Client: The target is a helix-turn-helix protein from Streptomycetaceae.

Target sequence: MVEQPAEGETVEEIAARYDVHRTTVQKNWTRHPDWPQPTGKRGRWLVYDPAAVDTWHDTRNTRPPAGLLPGRQYTAIEIEAATGFTSANIRAALSKGTWPPPEGKSSRANTWSGATVETAIAARRSYRKADPSD

Starting binder sequence: SNFDNLPGMSEGELEGAVAQLVRLVIRAAERGDERRLERLLRIIRRLVRAADRKGNQDLADIAHEIKDVAKQMLREVRAENRRRRQHQ

The predicted pose of the binder on its target:
Amino acid sequence: MVEQPAEGETVEEIAARYDVHRTTVQKNWTRHPDWPQPTGKRGRWLVYDPAAVDTWHDTRNTRPPAGLLPGRQYTAIEIEAATGFTSANIRAALSKGTWPPPEGKSSRANTWSGATVETAIAARRSYRKADPSD
Amino acid sequence: SNFDNLPGMSEGELEGAVAQLVRLVIRAAERGDERRLERLLRIIRRLVRAADRKGNQDLADIAHEIKDVAKQMLREVRAENRRRRQHQ
Repeated sequence: MVEQPAEGETVEEIAARYDVHRTTVQKNWTRHPDWPQPTGKRGRWLVYDPAAVDTWHDTRNTRPPAGLLPGRQYTAIEIEAATGFTSANIRAALSKGTWPPPEGKSSRANTWSGATVETAIAARRSYRKADPSD
Repeated sequence: SNFDNLPGMSEGELEGAVAQLVRLVIRAAERGDERRLERLLRIIRRLVRAADRKGNQDLADIAHEIKDVAKQMLREVRAENRRRRQHQ
């Protein structure tokens, strides 16, 4: 007997410990470019070092500067927090087909990359002749 | 306050409460105000229950999103506040 269950926590265990929905971890956190590598498998489930997950979570705890990180996935409310473009307007634009289609989901919420959002907002600011000052 | 009777609100009133709670959560996160985020999260959990009782899936999905975002912002604010205390 050479193989034993890998130590660590699954996506479901991470989600429970942080009190978030499983899909928040599965479809948002794991897609960040600096998300930790898995340390093994337990059955068919990937497992992660709890300390590495905590370090990753603490590292992203710095409030983002103005603007969006190009590779990070954002929900409509997170976009509103970062840009001021309201989540209600995003949902309305998505319904009308004037917002980019979602690239993923976090729990029940659609997500888009920061690069996609920047392009979409820039196009709207240009149409309204908005000028990013400073 | 405006959130004392969430179970008695119509769907339209709950939509207004969602929009207001989104703004309040963002403001509290910008200020690094852990205690306010904690209070808002308690209100948001009640909003989720009220939205679920309406049977409107879109409303429930929005309520669930604000809950997840508020939880994440609270964790980020707590971690940032710890780091600032350590760095002085």

Consultant: Every structure and every effect on binding here is a computational prediction, not a measurement.

Client: What happens in the first round, with histidine in place of both Glu65 and Arg83 on the binder's third helix?

Consultant: The pair is computed to be strongly unfavorable, leaving no reliable pose. Glu65 hydrogen-bonds to the target's Thr75 and the backbone of Ala76 and Ile77, and rests against Ile77 and Ala109. Arg83 only grazes target Thr62, so losing the carboxylate is the likelier cause.

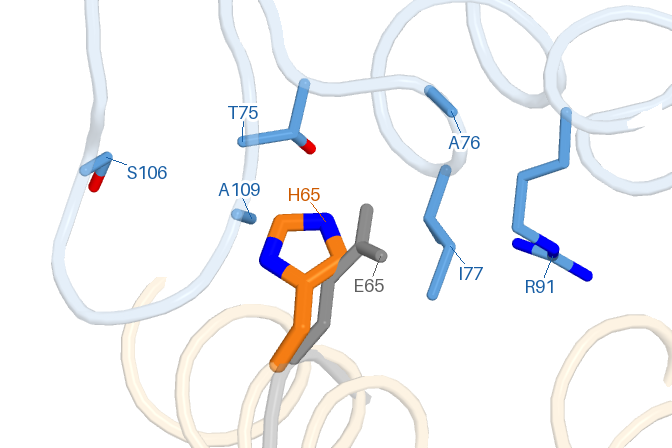
Histidine (orange) in place of Glu65 (gray), overlaid on the earlier pose, with target Thr75, Ala76 and Ile77 in blue. Only one of the repeated predictions is pictured each time, with dashes for its possible hydrogen bonds; only those that persist from model to model count as bonds in the text.

Client: And tyrosine in place of Ile26, on the first helix?

Consultant: That is computed to be very unfavorable. Ile26 lies against the target's Glu80 and Ala81, and with tyrosine the binder cannot be placed confidently. The long ring may not fit there.

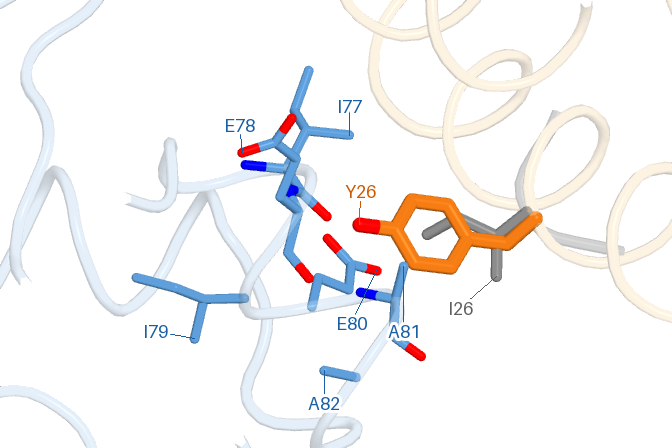
Tyrosine in place of Ile26, overlaid near target Glu80 and Ala81.

Client: What about tryptophan in place of Val69, on the third helix?

Consultant: It is computed to be unfavorable by a wide margin. Valine makes a hydrophobic contact with target Ile77, whereas the variant has no dependable pose. Perhaps the fused rings are too bulky.

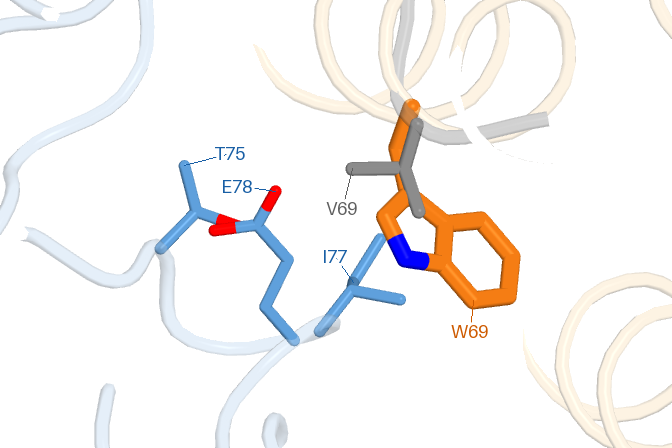
Tryptophan in place of Val69, overlaid near target Ile77 and Glu78.

Client: Proline in place of Glu65, with glutamate in place of Lys71?

Consultant: Together they are computed to be highly unfavorable, and the docking becomes uncertain. Lys71 has no stable target contact. Proline cannot reproduce the hydrogen bonds of Glu65 and tends to break helices, either of which could explain the loss.

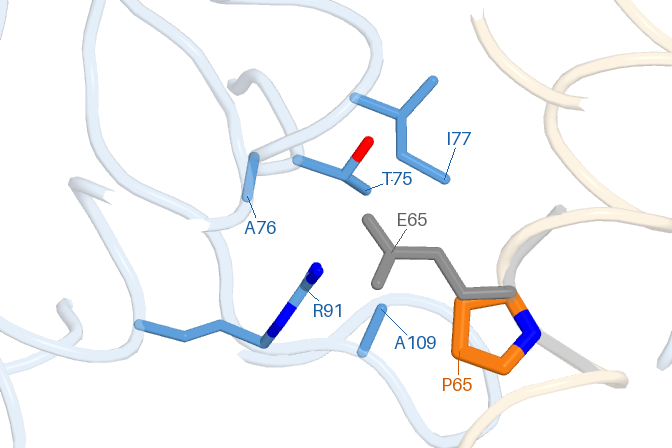
Proline in place of Glu65, overlaid near target Thr75, Ala76 and Ile77.

Client: How about tryptophan in place of Ile66 and arginine in place of Glu76, both on the third helix?

Consultant: This round is computed to be strongly unfavorable, with no trustworthy pose. Ile66 sits against target Ile77, while Glu76 merely brushes target Arg72. Crowding by tryptophan is plausible, though the changes aren't separated.

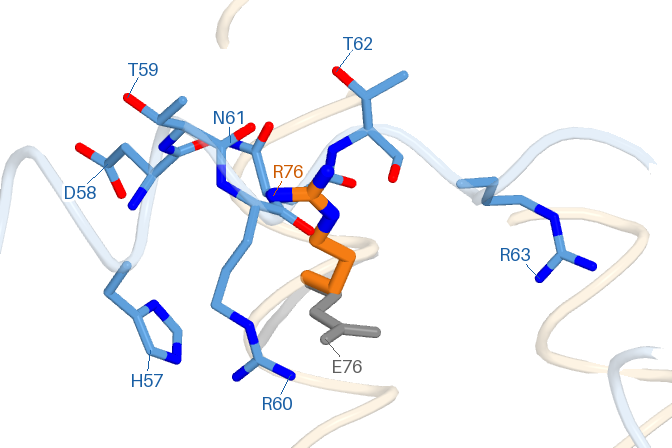
Arginine in place of Glu76, overlaid near target Arg60, Asn61 and Thr62.

Client: Aspartate in place of Glu65, plus valine in place of Glu76?

Consultant: The result is computed to be very unfavorable, and the binder's position is unresolved. Aspartate keeps the charge but is a carbon shorter, so it may not reach the target backbone at Ala76 and Ile77. Valine, a poor helix former, could also contribute.

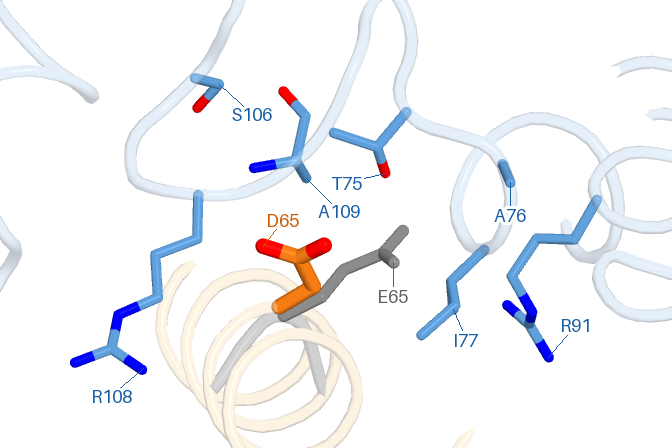
Aspartate in place of Glu65, overlaid near target Thr75, Ala76 and Ile77.

Client: What of serine in place of Ile26 and leucine in place of Asp61?

Consultant: They are computed to be heavily unfavorable, and no convincing complex emerges. Serine offers little surface to the target's Glu80 and Ala81, and leucine cannot keep the salt bridge from Asp61, on the third helix, to target Arg108. Either loss could matter.

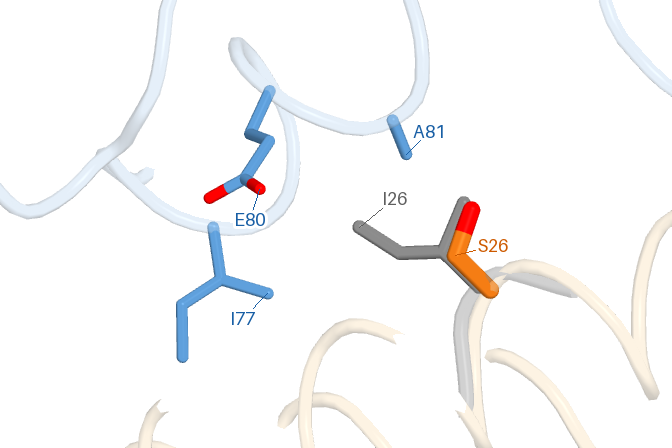
Serine in place of Ile26, overlaid near target Glu80 and Ala81.

Client: And proline in place of Val22?

Consultant: Proline is computed to be unfavorable, though less severely than the earlier changes. Val22 touches target Ile77 from the first helix, and the variant has no reliable pose. Proline probably distorts that helix.

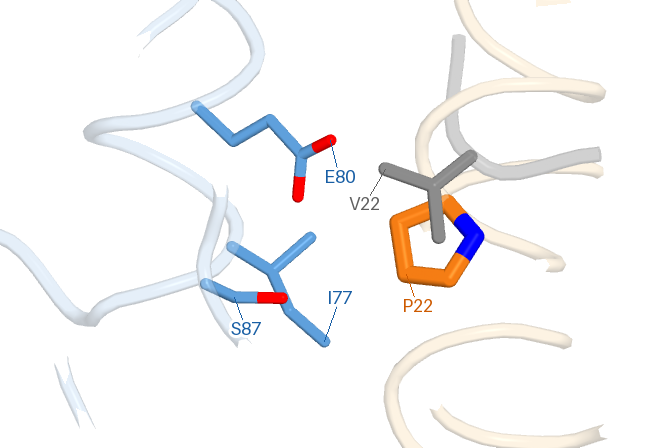
Proline in place of Val22, with target Ile77, Glu80 and Ser87.

Client: What does asparagine in place of the binder's Glu80 do?

Consultant: It is computed to be about neutral. Neither residue holds a steady target contact from this spot on the third helix. The pose shifts and binder Glu65 gains packing against target Thr75, but the starting sequence remains the best design so far.

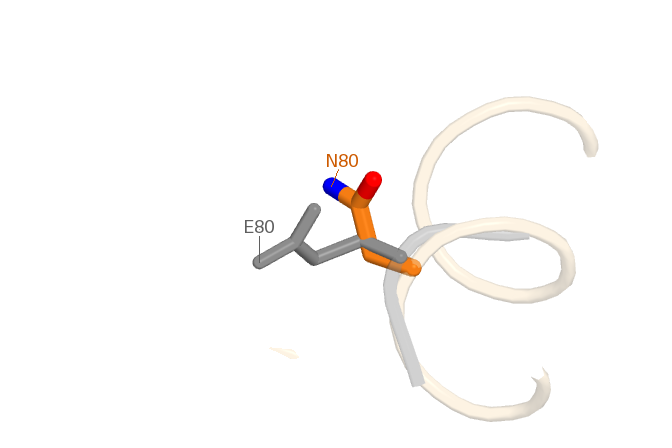
Asparagine in place of binder Glu80, with no target residue close enough to draw.

Client: Valine in place of Ile26, together with leucine in place of Asp68?

Consultant: That combination is computed to be strongly unfavorable and leaves the docking in doubt. Valine trims the side chain that meets target Glu80 and Ala81, while leucine cannot make Asp68's hydrogen bond from the third helix to target Ser107. The blame could lie with either.

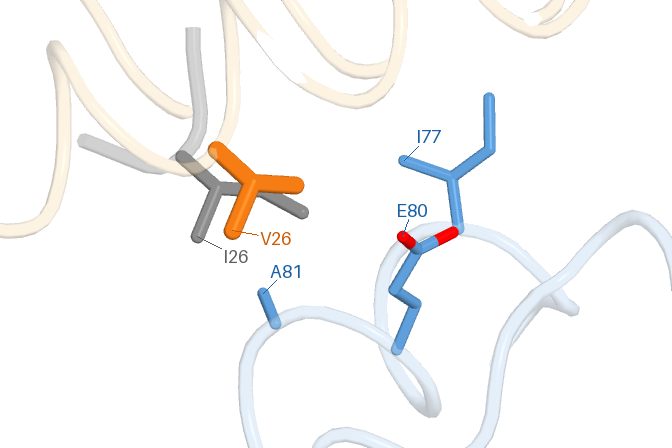
Valine in place of Ile26, with target Ile77, Glu80 and Ala81.

Client: How do arginine in place of Ile26 and tryptophan in place of Arg75 fare?

Consultant: They are computed to be very unfavorable, with no settled pose. Arginine might seem a partner for target Glu80, but charge may be a poor substitute for isoleucine's compact hydrophobic shape. Binder Arg75 has no lasting target contact, though replacing it could affect the third helix.

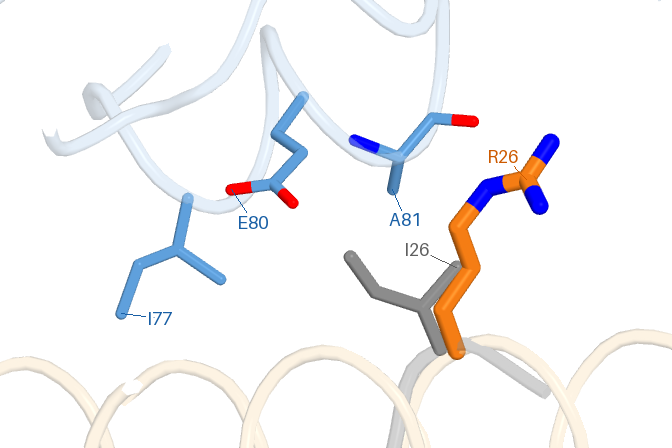
Arginine in place of Ile26, overlaid near target Glu80 and Ala81.

Client: Threonine in place of His64, and leucine in place of Val69?

Consultant: By a large margin, these are computed to be unfavorable. From the third helix, His64 leans on target Arg108 and Val69 on target Ile77, but the variant cannot be positioned reliably. Threonine may cover the arginine less well, and leucine's own effect is unknown.

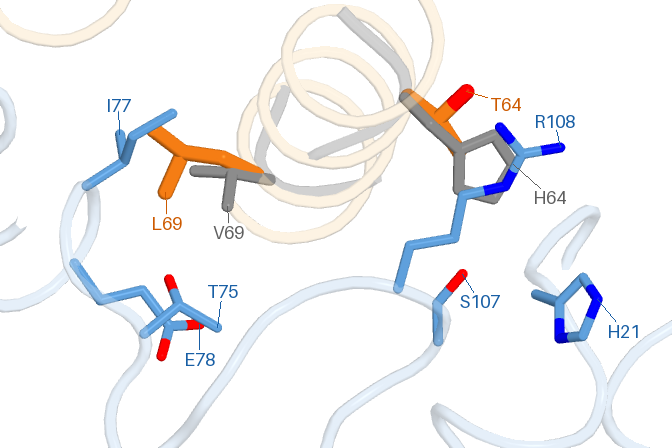
Leucine in place of Val69 and threonine in place of His64, overlaid near target Ile77 and Arg108.

Client: What about methionine in place of Ile26, with tyrosine in place of Ala60?

Consultant: This pair is computed to be highly unfavorable, and its pose is uncertain. Methionine is hydrophobic but more flexible than isoleucine, so it may sit less snugly on target Glu80 and Ala81. Ala60 only skims target Arg108, where a large ring might also interfere.

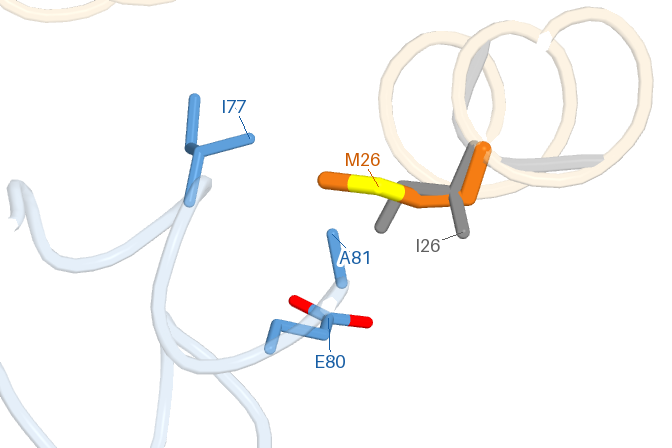
Methionine in place of Ile26, overlaid near target Glu80 and Ala81.

Client: Phenylalanine in place of Val69, with lysine in place of the binder's Glu80?

Consultant: These are computed to be strongly favorable, and both enter the best design so far. The pose shifts, and where valine reaches only target Ile77, Phe69 spans Ile77, Glu78 and Ala81. A single ring may fill space that tryptophan overfills. Lys80 makes no steady target contact, so phenylalanine is the likelier contributor, though it isn't tested alone.

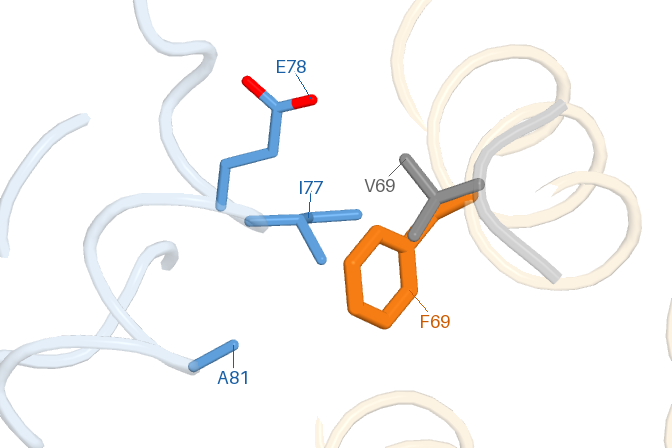
Phenylalanine in place of Val69, with target Ile77, Glu78 and Ala81.

Client: On that design, what about glutamate in place of Ile26 and serine in place of Glu65?

Consultant: The round is computed to be very unfavorable, with no credible pose, so neither change stays. Glutamate would put a negative charge beside target Glu80, and serine is probably too short to bond to the target backbone at Ala76 and Ile77.

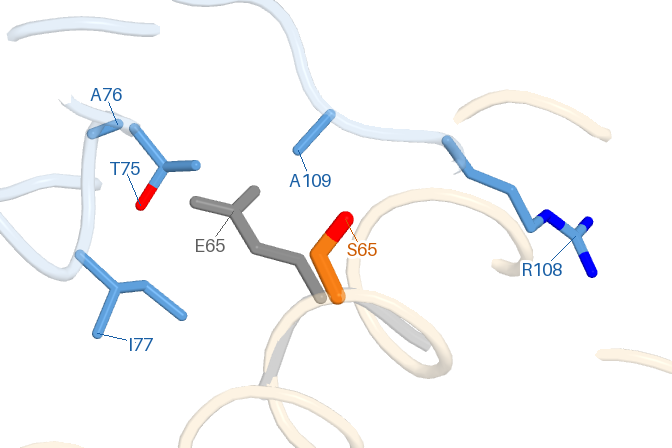
Serine in place of Glu65, overlaid near target Ala76, Ile77 and Ala109.

Client: And leucine in place of Ile66?

Consultant: Leucine is computed to be favorable and is carried forward. Both side chains rest on target Ile77, and binder Asp61 picks up packing against target Arg108. The contacts don't fully explain the gain; leucine's different branching or greater helix preference may help.

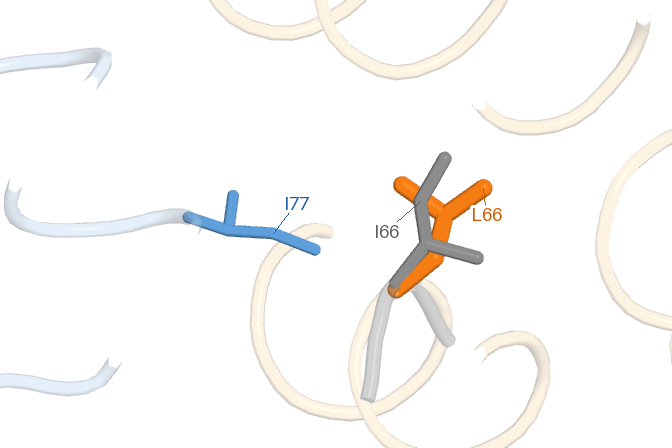
Leucine in place of Ile66, with target Ile77.

Client: What about arginine in place of Glu30 and tyrosine in place of Ile62?

Consultant: The two are computed to be favorable, and both are kept. Glu30, on the first helix, has no steady contact at this stage, whereas Arg30 hydrogen-bonds to the backbone of target Ala81. On the third helix, Tyr62 retains isoleucine's contact with target Arg91, adds packing against Ile77 and Ser87, and hydrogen-bonds to that serine. The pose shifts, and binder Glu15 gains a salt bridge to target Arg91. Either change could supply the benefit.

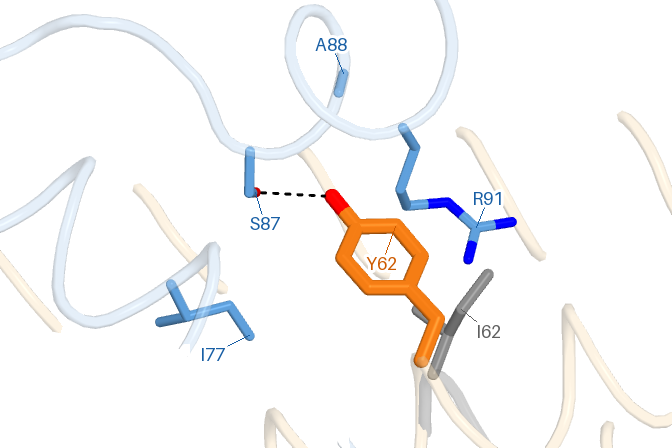
Tyrosine in place of Ile62, with target Ile77, Ser87 and Arg91.

Client: Which design is best overall?

Consultant: The one carrying Arg30, Tyr62, Leu66, Phe69 and Lys80. It is computed to be far more favorable than the start, with a confidently predicted interface.

Its sequence: SNFDNLPGMSEGELEGAVAQLVRLVIRAARRGDERRLERLLRIIRRLVRAADRKGNQDLADYAHELKDFAKQMLREVRAKNRRRRQHQ

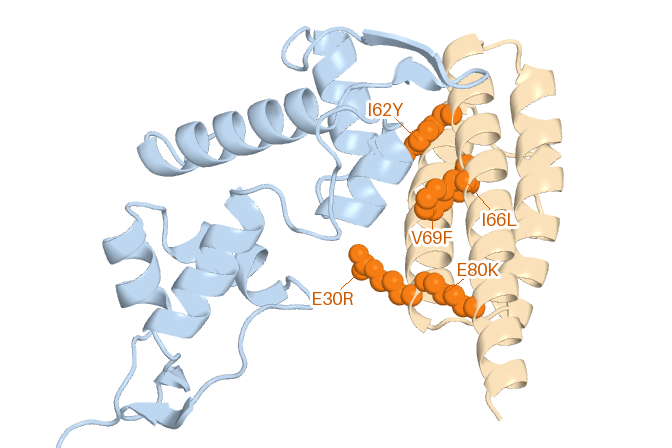
The final complex, with the target pale blue, the binder pale orange and the changed side chains as orange spheres.

Client: So what does this target want from a binder?

Consultant: The predictions favor a hydrophobic cluster around target Ile77: valine at binder position 22, leucine at 66, and single aromatic rings at 62 and 69, with Ile26 covering the target's nearby Glu80 and Ala81. They also favor glutamate at 65, bonding to target Thr75 and the backbone of Ala76 and Ile77. Around this core, binder Asp61 and His64 engage target Arg108, binder Glu15 and the backbone of Asp58 meet target Arg91, and binder Arg30 reaches the backbone of target Ala81.

They disfavor proline at 22, tyrosine at 26 and tryptophan at 69. Every other replacement tried for Ile26 or Glu65 is also predicted to fare badly, although each comes with a second change, which makes that warning less certain.